An arginine on a loop offered both a positive charge and a long aliphatic stem at this site on a jacalin-type lectin domain-containing protein from Dipteronia. Nearby lay a largely nonpolar patch and a strand close to the target's N-terminus. The binder was a 66-residue minibinder.

Target sequence: METVNIGLWGDDQNGDTWDFPPPSTDSSLKEIYIEYGEIVNLLRFTSIDNKTGATTTSGTFGGPGVKNATASIKVPTEYLISISGTTKPDTKSGHVVIESLTFNPSDNTKPPYGPYGPTPPTGSDFKVPIERGKVVGFFGRQIKGGHITAIGSHVIP

Starting binder: MAREKALEFIIDVIADMLGVSPDELDITPEELDEALTENGYGILDNPLRIYSEKNGKEADFLVSIS

The predicted pose of the binder on its target:
């Protein structure tokens, strides 16, 4: 089985890399915990093995935000097909940050998870990938203890 | 073929991000496969640069197949 790893949106030079790949050959993304405010601060992911029901939860990426939310994906019938959001230069550091983030589910009859970030965002939109395939994980860059600077997706086409 | 499906998927994503059809990109699945294999593209390394002559746009992508 081939997994496509595609991105990266945000800062592709600065910060520490992070990765949450699918933990097994047959796993689904079940939960995304996010902290945010004027930018996206923290991400933590949970996957479930579709055969065993075992869960795998990542460490936390980034640092604390003033708001929080949980995207609870209704596995096995629901999955994410893409992400969208905005990026913005942080003029103080010269780094790029993820300003806002939305997780787009396969069920288009309900609102997506998000957007998480300022209302309205002021940064640059990154395009939603085509609406097919299954998102099974994420990768990116971070300032440890601070915030999220980049994100990409692990996708089964 | 799982790899061919993955290559076609990557091309579709790039085309969508550039606002063009896949036929308008200056890269085929075979050329993409060669670039990924020959250049050792990793998730967070060496971006693949794609150019569309039709609308004069280009974009950098960090892509791999695993």

The binder's first helix lay across target V4, I6, I130, V155 and P157 and reached that arginine, R132. Its second strand formed backbone hydrogen bonds with target T3, N5 and G7, and one of its loops touched target T17 and F139.

All structures and changes in binding described here were predicted, not measured. Each step made a swap in the binder and compared the result with the incumbent, the best design up to that point.

## Step 1: V63Q

Binder V63, in the second strand, rested against target I6. Binding was evaluated for V63Q, which was predicted to hurt it badly. The variant could not be placed reliably on the target. Glutamine is polar and lacks valine's strand-favoring branch, so it may have disturbed both the nonpolar contact and the strand.

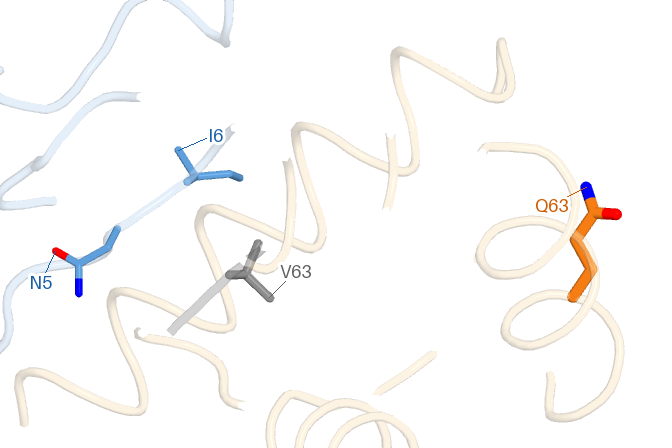
V63Q laid onto the earlier design's pose near target N5 and I6, with the old side chain gray, the new one orange and target residues blue. Only one of the repeated predictions is pictured each time, with dashes for its possible hydrogen bonds; only those that persist from model to model count as bonds in the text.

## Step 2: I10W

Binder I10, in the first helix, touched target V4. The predicted outcome of I10W was a loss of affinity. No dependable bound structure emerged, but the indole was plausibly too bulky for the space isoleucine had filled.

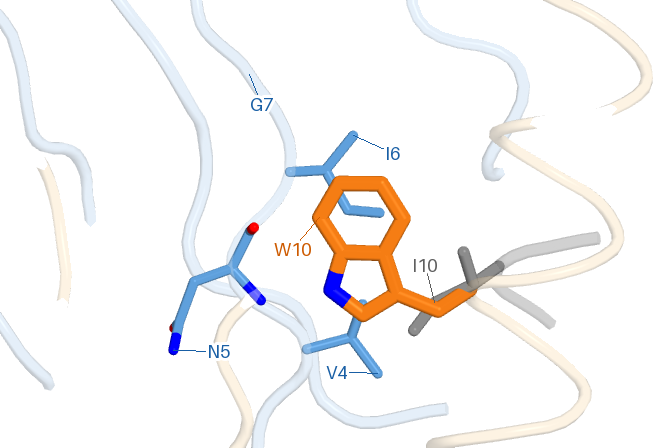
I10W with target V4, N5, I6 and G7.

## Step 3: K5W

Binder K5, earlier in that helix, lay against target P157. Relative to the incumbent, K5W made the modelled interaction stronger. Tryptophan kept the contact and added a hydrogen bond to the P157 backbone. Aromatic rings sit well against proline, which may explain the gain. The swap was carried forward.

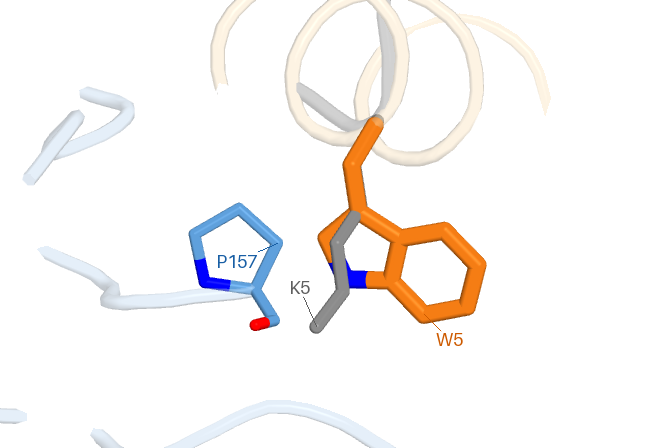
K5W with target P157.

## Step 4: D12K

Binder D12, in the first helix, formed a salt bridge with target R132. Predicted binding moved downward after D12K. Lysine paired with target E131 instead. Binder V13 gained contact with target W9, while binder F9 lost R132 and binder W5 lost its hydrogen bond to P157. The new salt bridge apparently did not make up for placing a positive charge near the arginine.

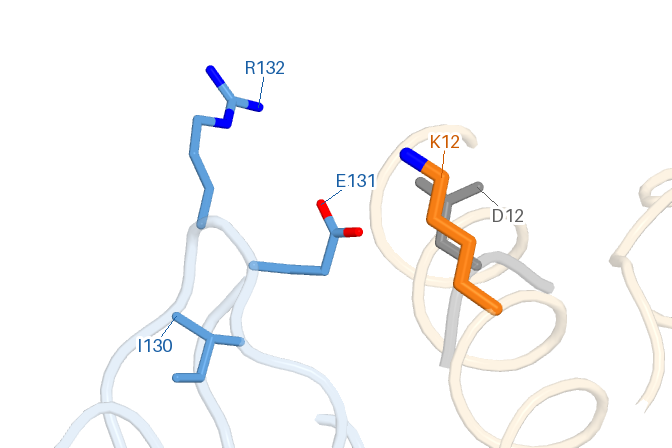
D12K with target I130, E131 and R132.

## Step 5: I65T

Binder I65, in the second strand, leaned on target E2. In the model, I65T hurt binding severely, and the variant's position on the target became uncertain. Threonine keeps the branched shape but is smaller and more polar, suggesting that nonpolar bulk mattered here.

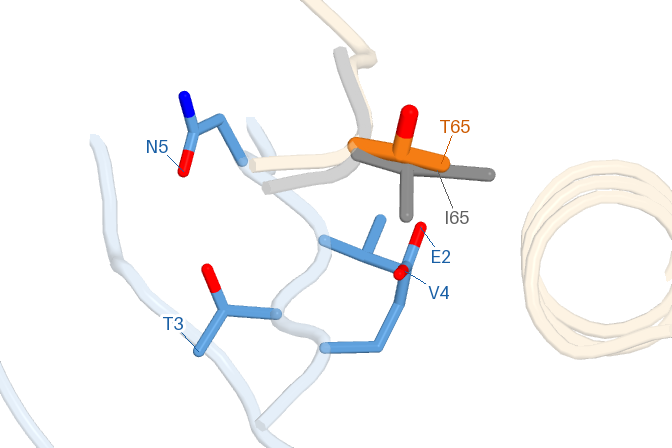
I65T with target E2, T3, V4 and N5.

## Step 6: E8Q

Binder E8, in the first helix, only grazed target R132. For E8Q, the prediction was essentially unchanged affinity. Glutamine brushed the arginine just as lightly, so this charge seemed to contribute little. The incumbent kept E8.

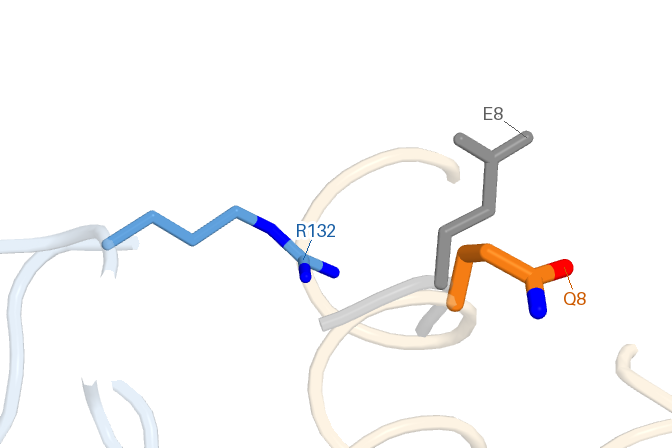
E8Q with target R132.

## Step 7: D12E

The incumbent's D12 still paired with target R132. D12E made the computed interaction neither clearly stronger nor weaker. Glutamate preserved the salt bridge, although binder W5 lost its contacts with target P157. Taken with D12K, this suggested that the sign of the charge mattered more than side-chain length. D12 stayed.

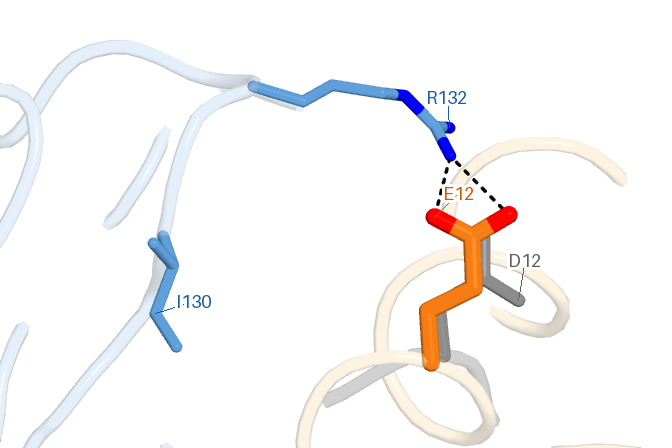
D12E with target I130 and R132.

## Step 8: F9S

Binder F9, in the first helix, nestled among target V4, R132, V155 and P157. Predicted binding moved sharply downward after F9S. The model found no convincing placement for the variant, probably because serine left empty the largely nonpolar hollow that the ring had occupied.

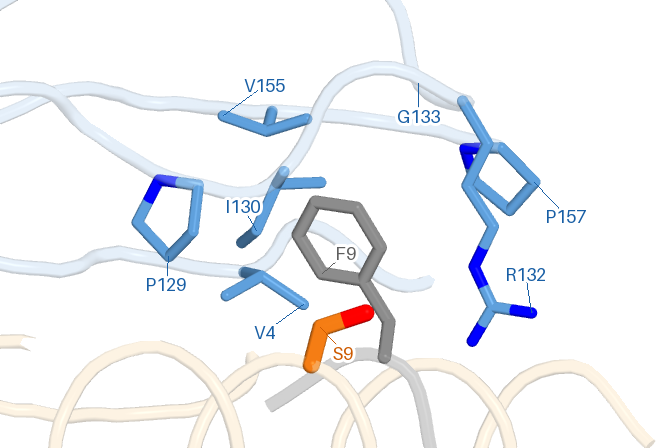
F9S with target V4, I130, R132, V155 and P157.

## Step 9: F9Y

The same binder phenylalanine, against target V4, R132, V155 and P157, was next swapped for tyrosine. F9Y helped binding in the model. The ring kept those neighbors and also touched target I130, and the residue hydrogen-bonded to the R132 backbone. Tyrosine likely suited the hollow by filling it while offering a hydroxyl to its polar edge. The incumbent now carried K5W/F9Y.

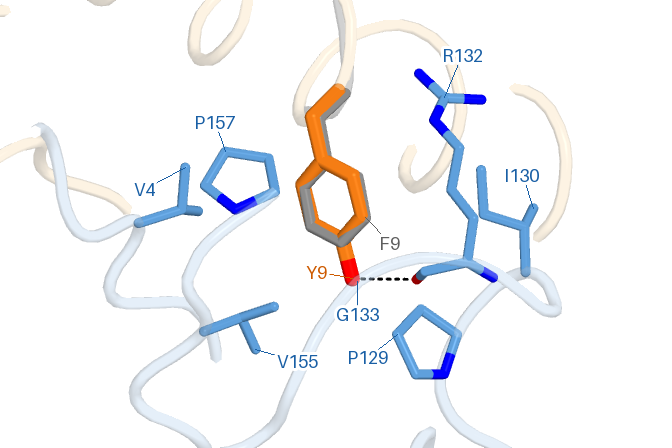
F9Y with target V4, I130, R132, V155 and P157.

## Step 10: R3L

Binder R3, near the start of the first helix, touched target E2. The predicted outcome of R3L was lower affinity. Leucine still reached E2, but binder I43 lost contact with target N5 and F139. A purely nonpolar side chain may have been a poor neighbor for the glutamate, though that does not explain the change at I43.

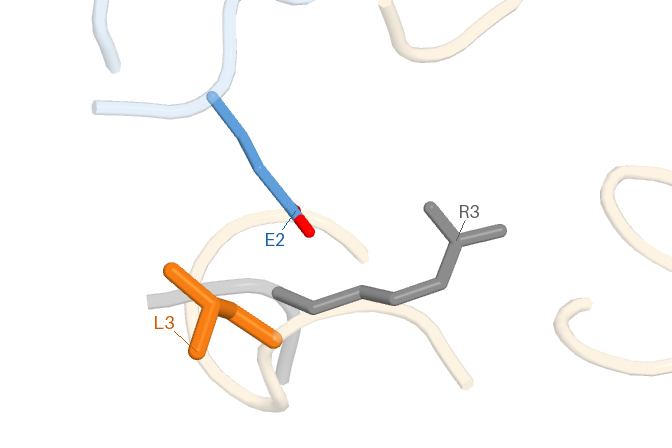
R3L with target E2.

## Step 11: S66Q

Binder S66, the last residue, paired its backbone with target T3 and hydrogen-bonded to target N5. S66Q left the modelled interaction about as strong as the incumbent's. Glutamine made the same bonds, while binder R3 lost touch with target E2. Either polar side chain seemed adequate, and S66 was retained.

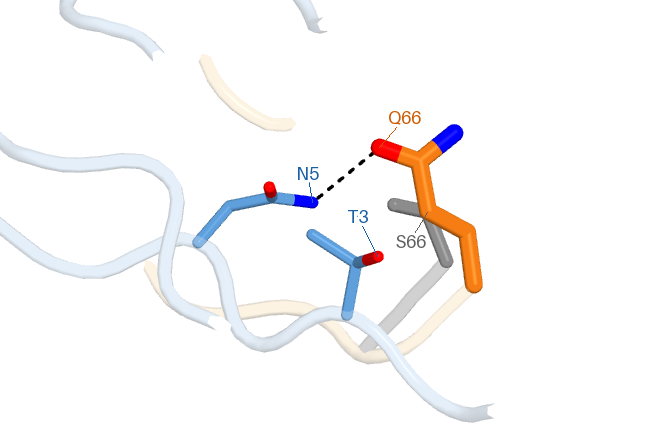
S66Q with target T3 and N5.

## Step 12: V13L

Binder V13, in the first helix, sat against target I6 and I130. Per the model, binding moved downward after V13L. Leucine kept both contacts and reached target P129. Binder A2 and L62 picked up target E2 and G7, respectively, but binder W5 lost P157. The longer side chain may have nudged the helix out of its preferred fit, despite the added contacts.

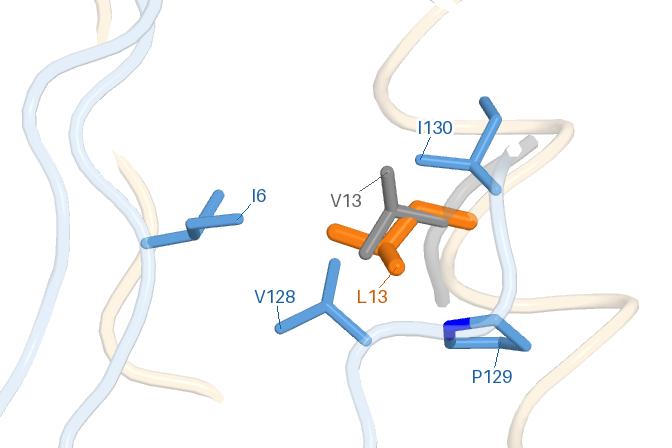
V13L with target I6, V128, P129 and I130.

## Step 13: S52T

Binder S52, in the first strand, had no lasting contact with the target. S52T was predicted to help binding greatly. Threonine made no lasting contact either, but binder A2 gained target E2, binder F61 gained target I6, and binder L62 traded side-chain contact with target L8 for G7.

Threonine favors strands more than serine does, so it may have steadied the binder's sheet, although the contacts alone do not establish a cause. The incumbent became K5W/F9Y/S52T.

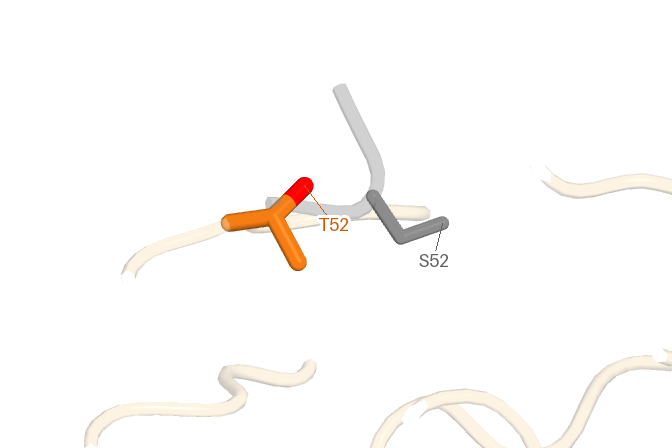
S52T with the old binder laid onto the new pose and no target residue near enough to be drawn.

## Step 14: V63Q

In this incumbent, binder V63 only brushed target V4 and N5. The predicted outcome of repeating V63Q was a large loss of affinity, again without a reliable bound structure. Such a cost from so light a contact suggested that valine mainly supported the binder's own strand or core.

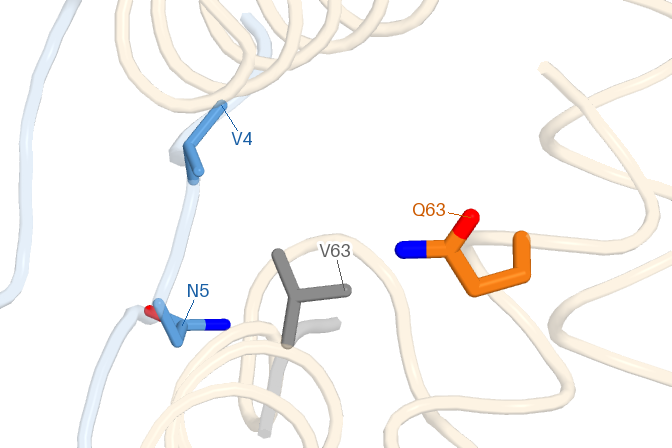
V63Q laid onto the earlier design's pose near target V4 and N5.

## Step 15: Y9Q

Binder Y9 was surrounded by target V4, I130, R132, V155 and P157. Y9Q made the computed interaction weaker. Glutamine only skimmed I130 and R132, and binder I10 and L62 lost side-chain contact with target V4 and G7, respectively. Binder V13 gained target P129, and binder S64 added a backbone hydrogen bond to target N5. As with serine, hydrogen-bonding ability seemed a poor substitute for an aromatic ring.

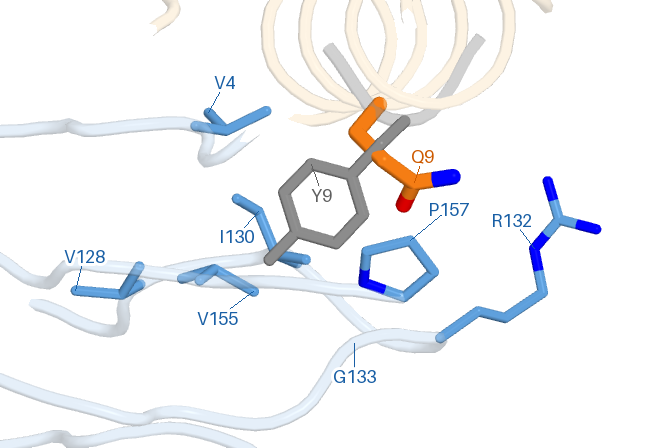
Y9Q with target V4, I130, R132, V155 and P157.

## Step 16: L44E

Binder L44, in a loop, covered target T17, D19 and F139. Modelled binding moved downward after L44E. Glutamate retained only a glancing contact with T17, while binder I43 reached D19. The swap probably gave up nonpolar contact with F139 and brought a negative charge too near the aspartate.

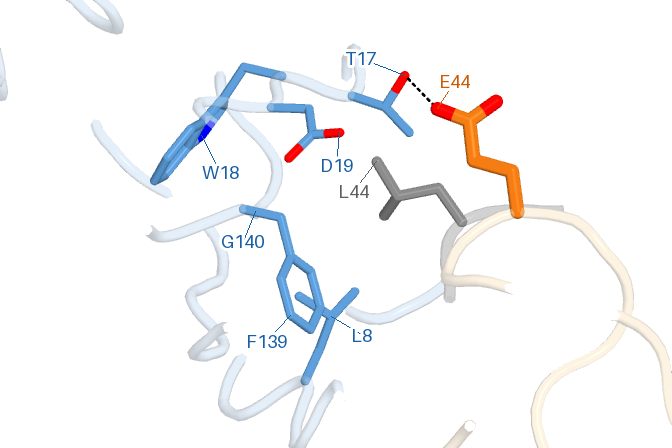
L44E with target T17, D19 and F139.

## Step 17: A6G

Binder A6, in the first helix, lightly touched target E2, V4 and P157. A6G hurt predicted binding badly. Glycine held no steady contact, and the binder shifted on the target. Binder Y9 lost target V4 and I130, and binder A2 lost target E2. Binder W5 and E4 met E2 instead, the latter bringing like charges together. Glycine may have loosened the helix as well as removing a methyl group that helped seat it.

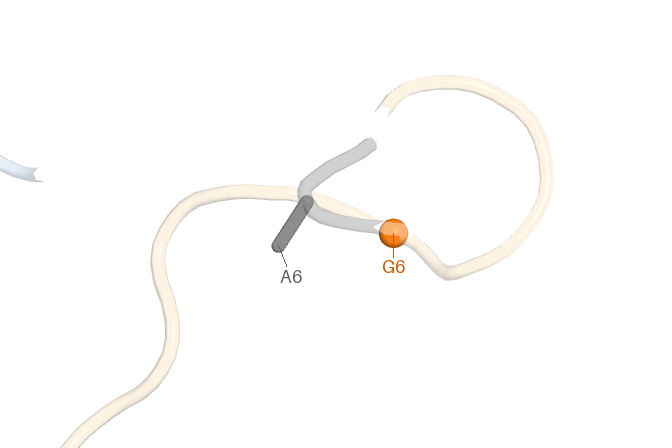
A6G with the old binder laid onto the new pose and no target residue near enough to be drawn.

## Step 18: R3N

Binder R3 rested against target E2 in the incumbent. For R3N, the predicted outcome was little change in affinity. Asparagine kept the contact and added a hydrogen bond to E2 involving the backbone, while binder A2 lost E2. Alongside R3L, this suggested that the position preferred polarity without needing a positive charge. R3 stayed.

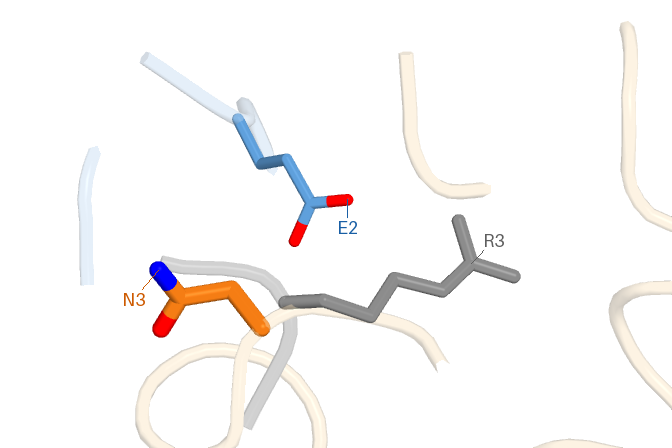
R3N with target E2.

## The resulting design

The best design carried K5W/F9Y/S52T. Its interface was modelled with confidence, and it was predicted to bind far better than the starting binder.

Final binder: MAREWALEYIIDVIADMLGVSPDELDITPEELDEALTENGYGILDNPLRIYTEKNGKEADFLVSIS

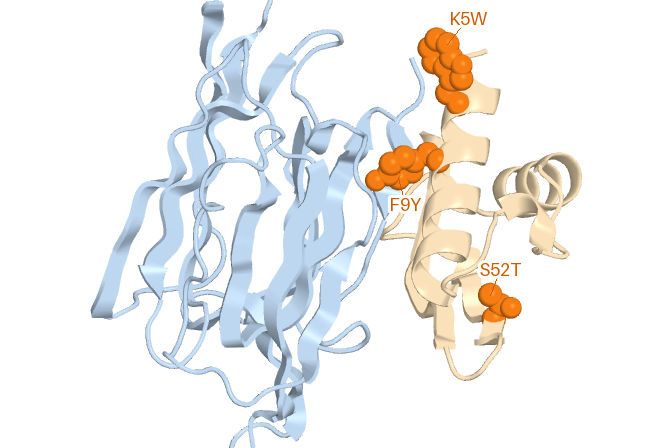
The whole final complex, with the target pale blue, the binder pale orange and the side chains that differ from the start as orange spheres.

## What the target wanted

The predictions favored an aromatic ring at binder position 9, among target V4, I130, R132, V155 and P157. Tyrosine did best, though its hydrogen bond was not evident in the final model. Around it, they favored alanine at 6, isoleucine at 10 and valine at 13, with either acidic residue at 12 to meet target R132. Tryptophan was preferred to lysine at 5, but its contact with target P157 did not persist.

Along the target's N-terminal strand, the modelled interface rested on backbone pairing by binder L62, S64 and S66, with branched nonpolar side chains favored at 63 and 65. Threonine at 52 appeared to help indirectly, and leucine at 44 suited the patch around target F139. Binder positions 3, 8 and 66 each tolerated another polar residue.

The predictions argued against serine or glutamine at binder position 9, added bulk at 10 or 13, glycine at 6, leucine at 3, a positive charge at 12, a negative charge at 44 and polar swaps at 63 or 65.